Reshaping a minibinder for a PadR-like regulator

The surface this binder covers is built mostly from helices, with two tyrosines set among small and nonpolar residues, and is completed by a tyrosine from a strand and a positively charged loop. It belongs to a PadR-like family transcriptional regulator from Eubacteriales.

Target sequence: MKGSFFCVDNYIGLRYNNITDSDISDGDLAVEVFILPESSERGALTEAVFYILLSLYTPMHGYGIMQNVSRLSGGRVNLGAGTLYGALNTLLEKSWIHALQTDKDSRKKEYVITPLGQTAAQAEMERLKELLENARQIIGGQLQ

Starting minibinder, 64 residues: SEVEARARAFFADPARERDLDLEELVERFARQMREAGLGDDSSDEEIGNIGFEVFQERADEARQ

Folding the sequences together gives this model.
Amino acid sequence: MKGSFFCVDNYIGLRYNNITDSDISDGDLAVEVFILPESSERGALTEAVFYILLSLYTPMHGYGIMQNVSRLSGGRVNLGAGTLYGALNTLLEKSWIHALQTDKDSRKKEYVITPLGQTAAQAEMERLKELLENARQIIGGQLQ
Amino acid sequence: SEVEARARAFFADPARERDLDLEELVERFARQMREAGLGDDSSDEEIGNIGFEVFQERADEARQ
């Protein structure tokens, strides 16, 4: 059962992505390197996409996502149905979220973040942390 | 359920497509149900989920 599925061996790495627990679980380099390059090449997430991902740390229906994003953003981000539809499809295509099986009679489709989507959200959080820290140093006027 | 069937018909009405503010549509539907004497067995969230699902179904069909 193997096949490069445990980690994205898409580059070369056999370092961290050992499928088995591995005697060389030394992902000392592979873990951070694979995560960093992937996150860096993706660029920033929009505020809407980021809040959608964050909302889906708990399974949630589409309408609930719209409401949660508005609340998290303090009313600045109000998703229309079309925008949410497109974003959900994009996140599904990236495998960052997964649609949960629902009772067909209810037709209540829930979504939930995947491990890959969590990695993307964590990378965005780290990017924002760096931006904030740099801004605090400049705006704080320590060189004024 | 009857409320669910009415909600689906409400959100599928072509006139609703020009009004993509689901919160407003949910409030309007809820008001119509109260005026018709149908109880509020469904929450605004449940109604909103139906509305988004109807929109999603129609959008998926248009993409196919």

Every structure and binding outcome here is computed, and none is measured.

At the start, the binder's third helix makes most of the contacts. Its Phe52 sits among target Gly62, Ala81, Leu84, Tyr85 and Leu88, and the following turns gather around Tyr85. The second helix lies against target Tyr63 and Met66. Each round makes substitutions in the working design, the best so far, and is compared with it.

Round 1. What does p.Ala59Phe do in the binder's third helix?

Result: The variant ranks far worse. Binder Ala59 rests against target Tyr85, and with phenylalanine there the model finds no reliable placement for the binder. A spot that suits a methyl group probably lacks room for a ring.

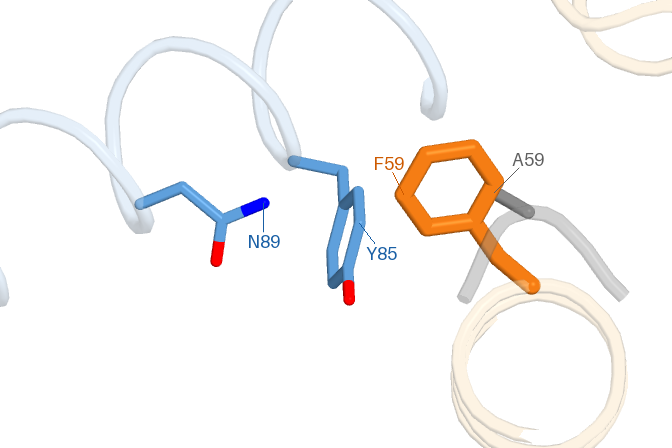
The p.Ala59Phe site, with the old side chain gray, the new one orange, and target Tyr85 and Asn89 blue. The close-ups each come from a single predicted structure, whose polar contacts are dashed; the text follows the consensus of the predictions, so the two can differ.

Round 2. How do p.Asp44Glu, p.Glu53Ser and p.Gln56Ala fare together on that helix?

Result: They underperform in silico. Binder Glu44 gains a hydrogen bond to target Tyr63, but Ser53 loses the one to the target's Lys109 backbone, and Ala56 the one to target Tyr111. Binder Phe55 also slips off target Gly82 and Tyr85. The losses may outweigh the gain, though no single substitution can be blamed.

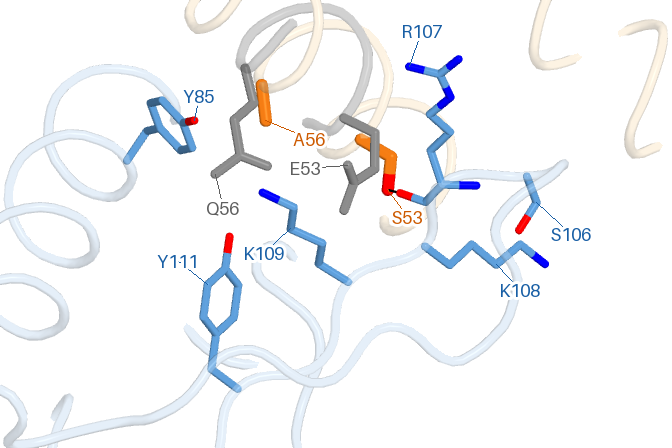
The p.Glu53Ser and p.Gln56Ala sites with target Tyr85, Ser106 through Lys109, and Tyr111.

Round 3. What follows from p.Glu45Trp, p.Ala59Val and p.Asp60Tyr, all in the third helix?

Result: By the model, binding is much less likely. Binder Glu45 only grazes target Tyr63 and Gly64, whereas Ala59 and Asp60 sit against target Tyr85, with Asp60 hydrogen bonding to it. The variant has no dependable bound structure. Added bulk could be responsible, at any of these sites.

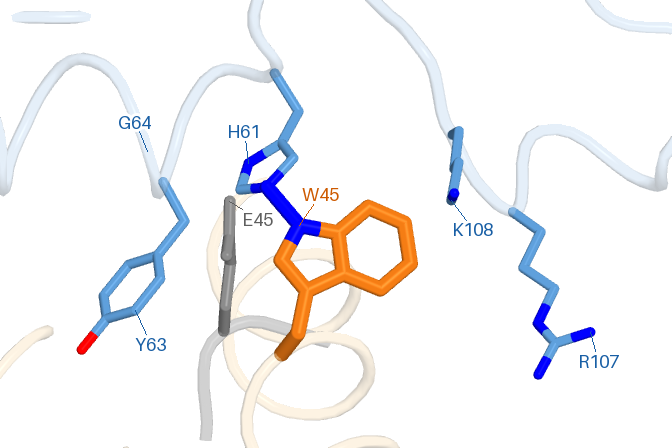
The p.Glu45Trp site with target His61, Tyr63, Gly64, Arg107 and Lys108.

Round 4. What happens when p.Phe55Ser puts a small polar residue in the third helix?

Result: This is expected to reduce affinity sharply. Binder Phe55 covers target Ala81, Gly82 and Tyr85, and without it the predicted docking becomes uncertain. Alanine and glycine leave a helix surface open to a broad ring, and serine is probably too small to cover it.

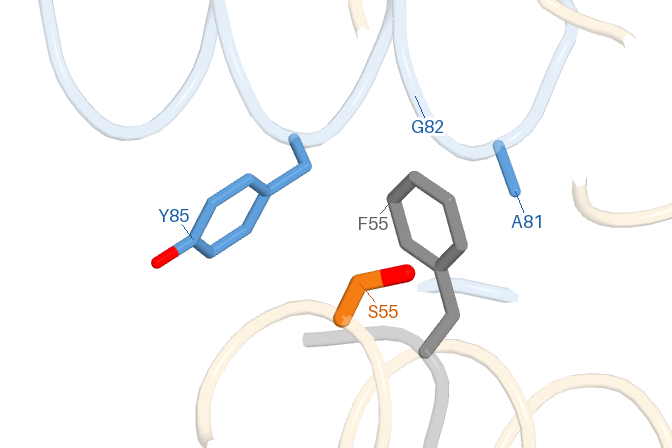
The p.Phe55Ser site with target Ala81, Gly82 and Tyr85.

Round 5. How does p.Gln56His fare one position along?

Result: It ranks far worse. Binder Gln56 lies along target Tyr85 and hydrogen bonds to target Tyr111, while the histidine variant cannot be placed with confidence. Histidine can form hydrogen bonds too, but its rigid ring may not reproduce glutamine's reach and angle.

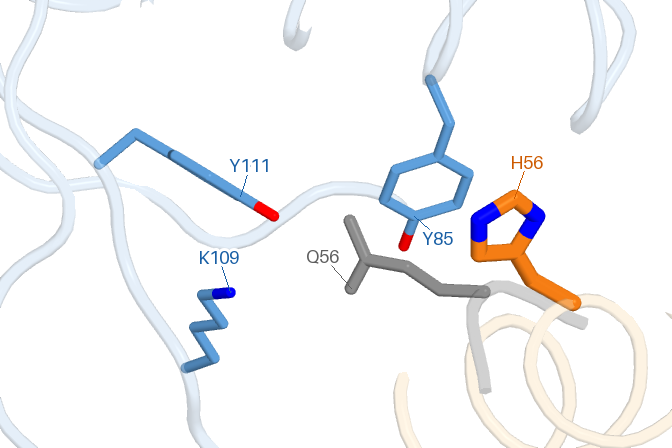
The p.Gln56His site with target Tyr85, Lys109 and Tyr111.

Round 6. What comes of making the third helix more polar with p.Gly48Glu, p.Phe52Ser and p.Ala59Asp?

Result: The trio underperforms badly in silico, with no convincing complex. Originally, binder Gly48 skims target Tyr63, Phe52 fills the nonpolar patch around target Leu84, and Ala59 meets target Tyr85. Removing the ring and bringing charges near aromatic surfaces could both be costly, but their effects are not separated here.

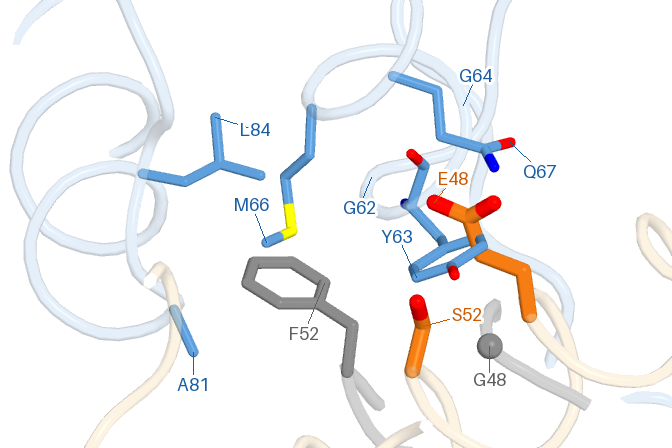
The p.Phe52Ser and p.Gly48Glu substitutions laid onto the earlier design's pose, with target residues including Gly62, Tyr63, Met66, Ala81 and Leu84.

Round 7. What about p.Arg8Tyr in the first helix, with p.Asp44Glu and p.Glu53Met in the third?

Result: This combination outperforms the start in silico and becomes the working design. Binder Arg8 sits near the like charge of target Arg107, whereas neutral Tyr8 just brushes it. Binder Met53 trades a hydrogen bond to the target's Lys109 backbone for packing against target Arg107 and Lys108. Binder Glu44 stays marginal at target Tyr63, and Phe52 loses contact with target Tyr85. Less repulsion and new packing are plausible reasons, but the credit belongs to the set.

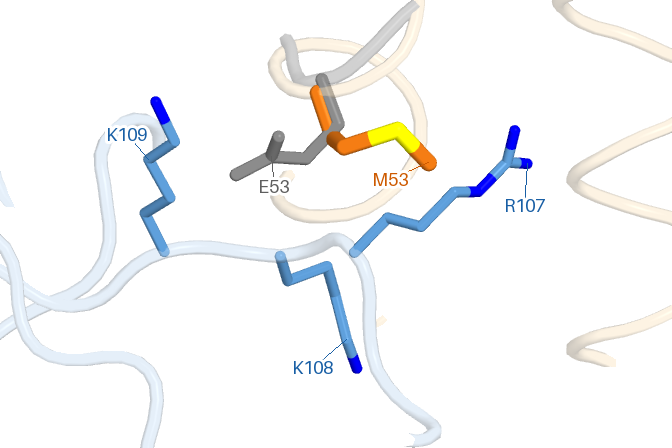
The p.Glu53Met site with target Arg107, Lys108 and Lys109.

Round 8. What does one extra methylene, p.Asp60Glu, do late in the third helix?

Result: It is predicted to reduce affinity greatly. Binder Glu60 still touches and hydrogen bonds to target Tyr85, but the bond from its own backbone is gone. Binder Arg63 stops packing against that tyrosine, and Met53 and Glu57 lose contacts with the target's charged loop. The longer side chain may nudge the helix out of position.

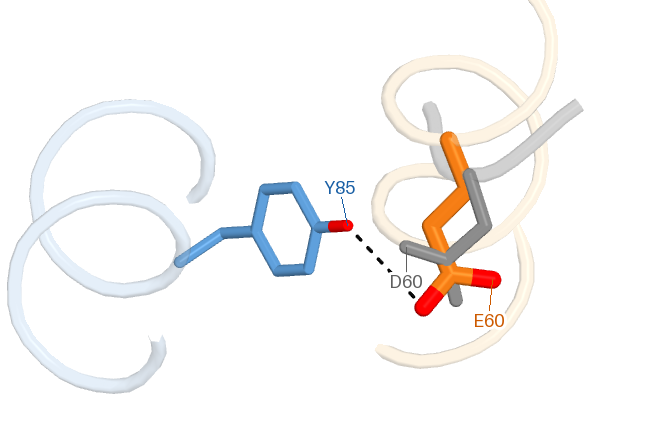
The p.Asp60Glu site with target Tyr85.

Round 9. How does the third helix respond to p.Met53Ser?

Result: The design ranks better, and Ser53 is carried forward. The serine keeps contact with target Arg107, gives up target Lys108, and the binder shifts. Its Leu22 leaves target Tyr63, Met66 and Ala81 while its first helix moves in, Phe10 meeting Tyr63 and Ala81, and Pro14 meeting Ala81. The benefit may come from this new seating more than from the serine's own contacts.

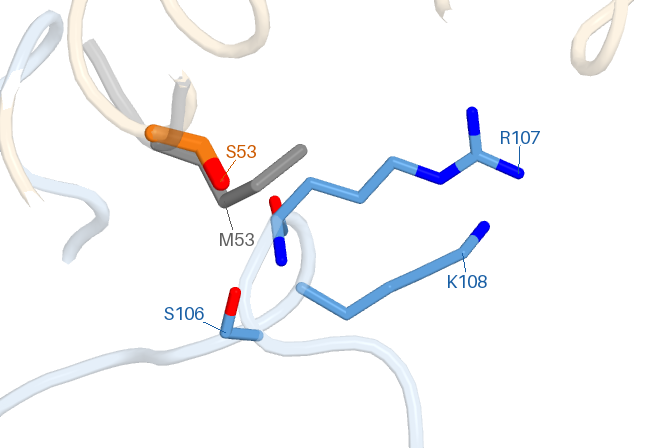
The p.Met53Ser site with target Ser106, Arg107 and Lys108.

Round 10. What does p.Gln56Ala do on its own?

Result: The model rates this variant far less likely to bind. Binder Ala56 still touches target Tyr85 but cannot make glutamine's hydrogen bond to target Tyr111. The binder also shifts, with Phe10 and Pro14 losing their new contacts and Leu22 returning. That bond probably helps set the binder's orientation.

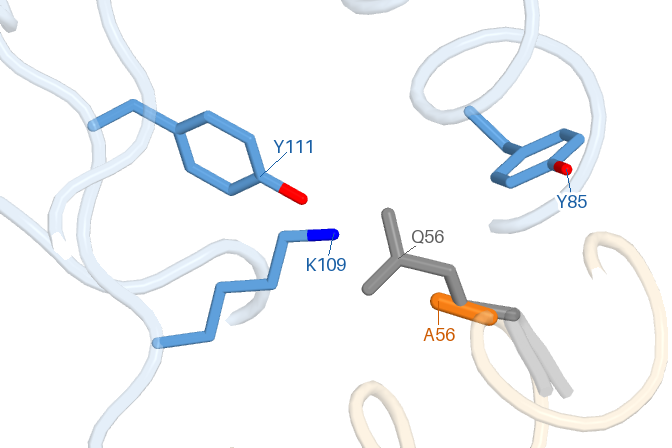
The p.Gln56Ala site with target Tyr85, Lys109 and Tyr111.

Round 11. What is the effect of p.Asn49Pro within the third helix?

Result: It ranks much worse. Binder Asn49 leans on target His61, and proline adds target Tyr63 and Lys108. Yet the binder moves, again exchanging its Phe10 and Pro14 contacts for those of Leu22. Proline lacks the backbone amide hydrogen a helix uses, so distortion may outweigh the extra local contact.

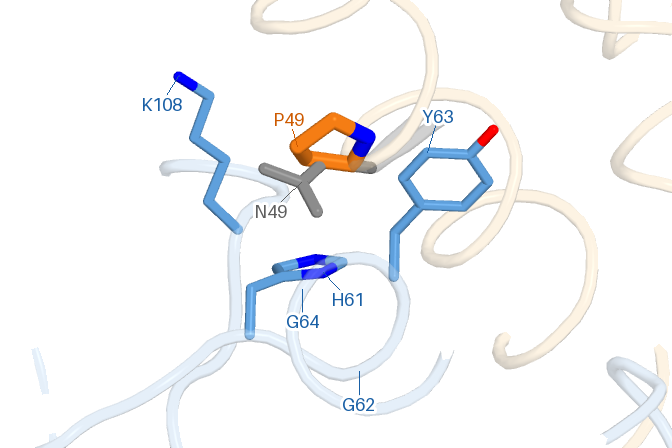
The p.Asn49Pro site with target His61 through Gly64 and Lys108.

Round 12. How does p.Arg18Tyr fare in the first helix?

Result: It is expected to enhance affinity and joins the working design. Binder Arg18 hydrogen bonds to the backbone of target Gly82 and lies against target Tyr85. Tyrosine keeps both interactions and also packs onto Gly82. Its flat ring seems well suited to the surface a glycine leaves exposed.

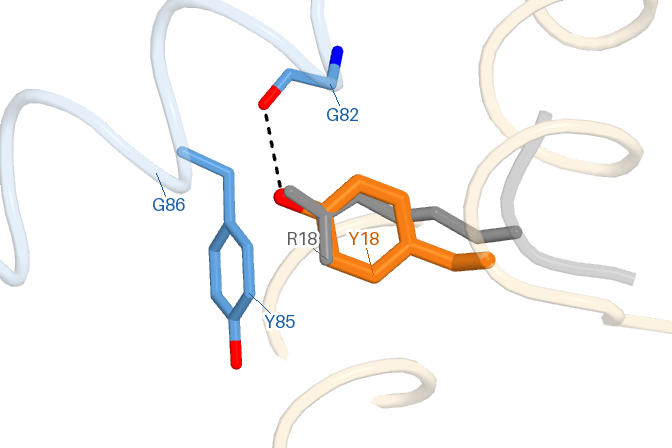
The p.Arg18Tyr site with target Gly82, Tyr85 and Gly86.

Round 13. What happens with p.Pro14Leu and p.Tyr18Arg in the first helix, plus p.Gly48Leu in the third?

Result: The variant underperforms by a wide margin in silico. Beforehand, binder Pro14 meets target Ala81, Tyr18 covers target Gly82, and Gly48 lightly touches target Tyr63. Afterward, no trustworthy arrangement emerges. Restoring arginine undoes the previous gain, and the leucines may add crowding, though each one's share is unknown.

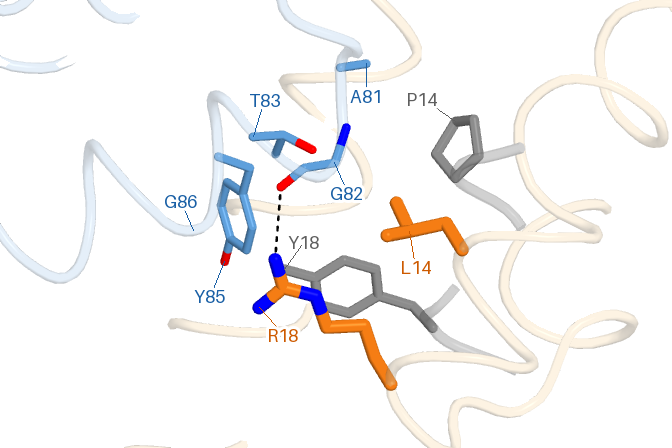
The p.Tyr18Arg and p.Pro14Leu sites with target Ala81, Gly82, Thr83, Tyr85 and Gly86.

Round 14. What does a branched nonpolar side chain, p.Tyr18Ile, do in the first helix?

Result: Predicted affinity falls steeply. Binder Ile18 makes no lasting contact with the target, losing tyrosine's hydrogen bond to Gly82 and its packing against Gly82 and Tyr85. Arginine and tyrosine both offer length and a hydrogen bond donor, which this site appears to need.

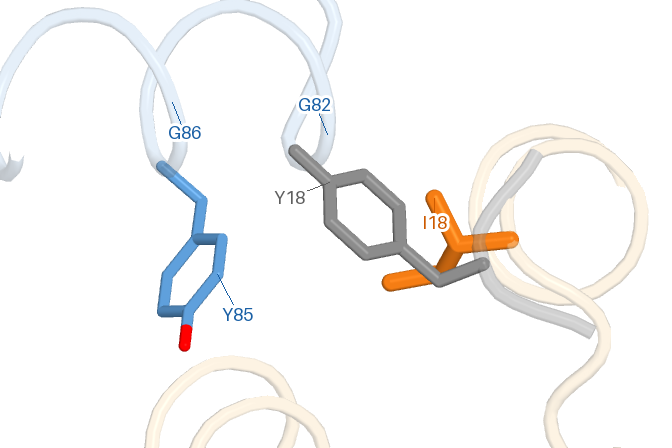
The p.Tyr18Ile site with target Gly82, Tyr85 and Gly86.

Round 15. How do p.Phe10Leu and p.Glu17Asp in the first helix combine with p.Ala59Val in the third?

Result: Together they rank far worse. Binder Leu10 loses phenylalanine's hold on target Tyr63, Met66 and Ala81, and Asp17 loses a faint touch on target Gly82 and Thr83. Binder Val59 still meets target Tyr85, but the Asp60 backbone no longer bonds to that tyrosine. Shorter reach, crowding or both could explain it.

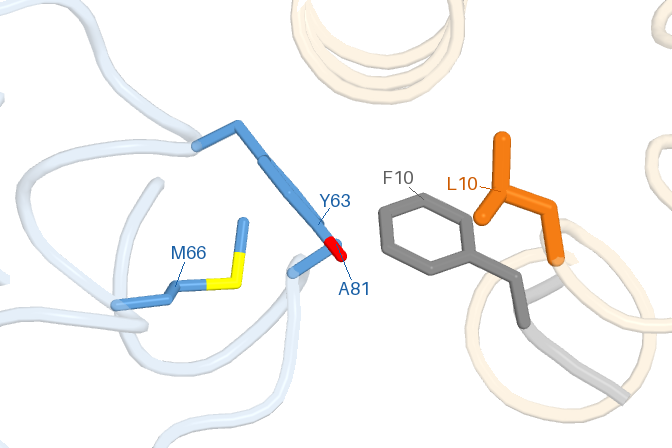
The p.Phe10Leu site with target Tyr63, Met66 and Ala81.

Round 16. What does adding a hydroxyl through p.Phe52Tyr do midway along the third helix?

Result: The ranking is about the same, so Phe52 stays. Binder Tyr52 keeps target Gly62, Ala81 and Leu84, gains Tyr63, and drops Met66, Tyr85 and Leu88. Binder Phe10 also loses target Met66. The patch apparently accepts either ring.

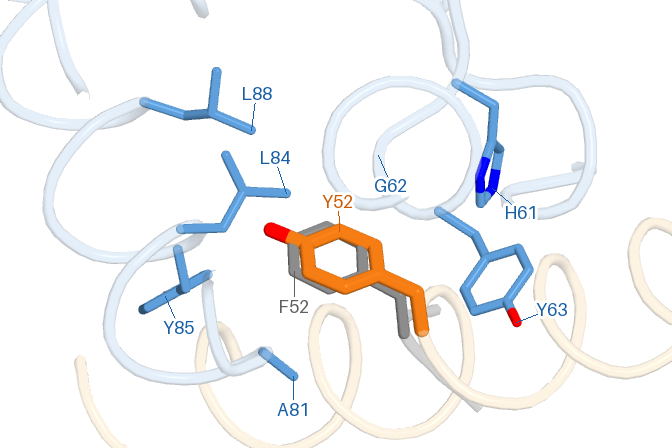
The p.Phe52Tyr site with target residues including Gly62, Tyr63, Ala81, Leu84, Tyr85 and Leu88.

Round 17. What follows when p.Glu44Asp restores the starting residue early in the third helix?

Result: Predicted binding is essentially unchanged, and Glu44 is kept. The shorter aspartate loses glutamate's hydrogen bond and close packing with target Tyr63, and binder Ser53 comes off target Arg107. Binder Arg6 picks up a hydrogen bond to Tyr63, which may compensate.

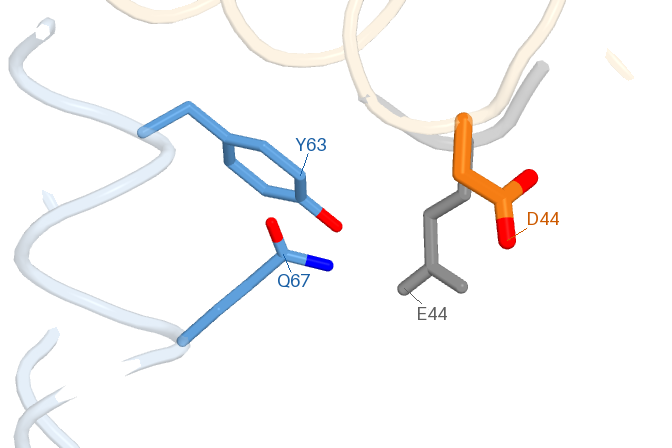
The p.Glu44Asp site with target Tyr63 and Gln67.

Round 18. What about one substitution per helix: p.Pro14Phe, p.Ala36Gly and p.Gln56Met?

Result: Binding becomes far less likely, by the model. Binder Phe14 gives up proline's contact with target Ala81 and merely grazes target Gly82, while position 36 remains peripheral to target Arg107. Binder Met56 retains target Tyr85 but loses the bond to target Tyr111. Binder Phe52 and the Asp60 backbone also lose their contacts with Tyr85. This fits a need for Gln56, without isolating it.

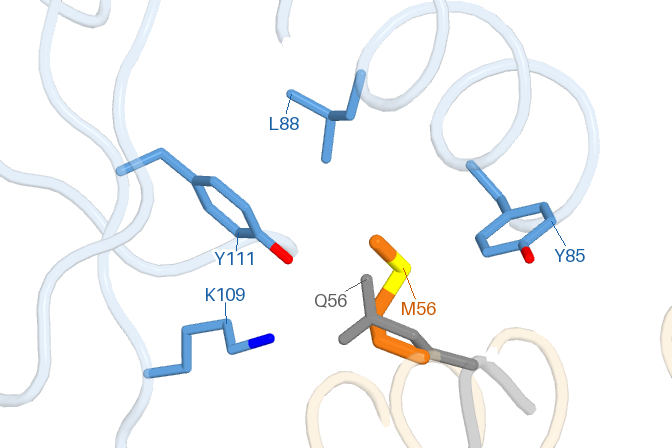
The p.Gln56Met site with target Tyr85, Leu88, Lys109 and Tyr111.

The best design overall comes from round 12 and carries p.Arg8Tyr, p.Arg18Tyr, p.Asp44Glu and p.Glu53Ser. It ranks far better than the start, and its interface is predicted with confidence.

Final sequence: SEVEARAYAFFADPAREYDLDLEELVERFARQMREAGLGDDSSEEEIGNIGFSVFQERADEARQ

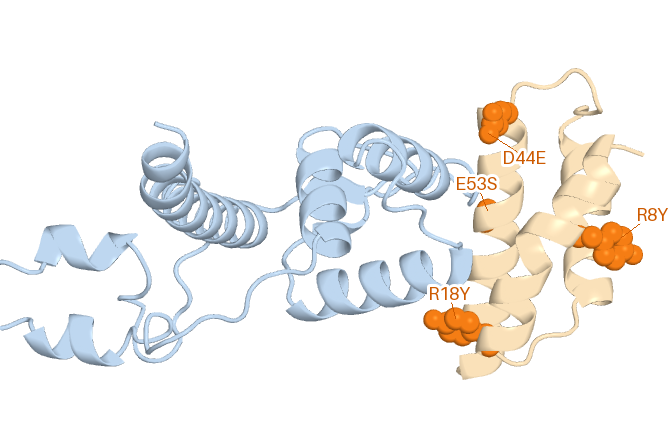
The whole final complex, with the target pale blue, the binder pale orange, and side chains that differ from the start as orange spheres.

For this target, the predictions favor aromatic rings over the helical surface: binder Phe10 against target Tyr63, Met66 and Ala81, phenylalanine or tyrosine at binder position 52 beside target Leu84, and binder Phe55 and Tyr18 over target Gly82, with Tyr18 also bonding to its backbone. Around target Tyr85 they favor a precise fit, with a small Ala59, a short Asp60 and a hydrogen bonding Arg63 on the binder, and Gln56 reaching target Tyr111.

Near the target's charged loop, they prefer serine to methionine at binder position 53, where it finally hydrogen bonds to target Ser106, and possibly a neutral residue at position 8. Either acidic residue serves at position 44. They argue against bulk at 59, lengthening Asp60, proline at 49, replacing Gln56, and swapping the rings at 18 and 55 for shorter side chains.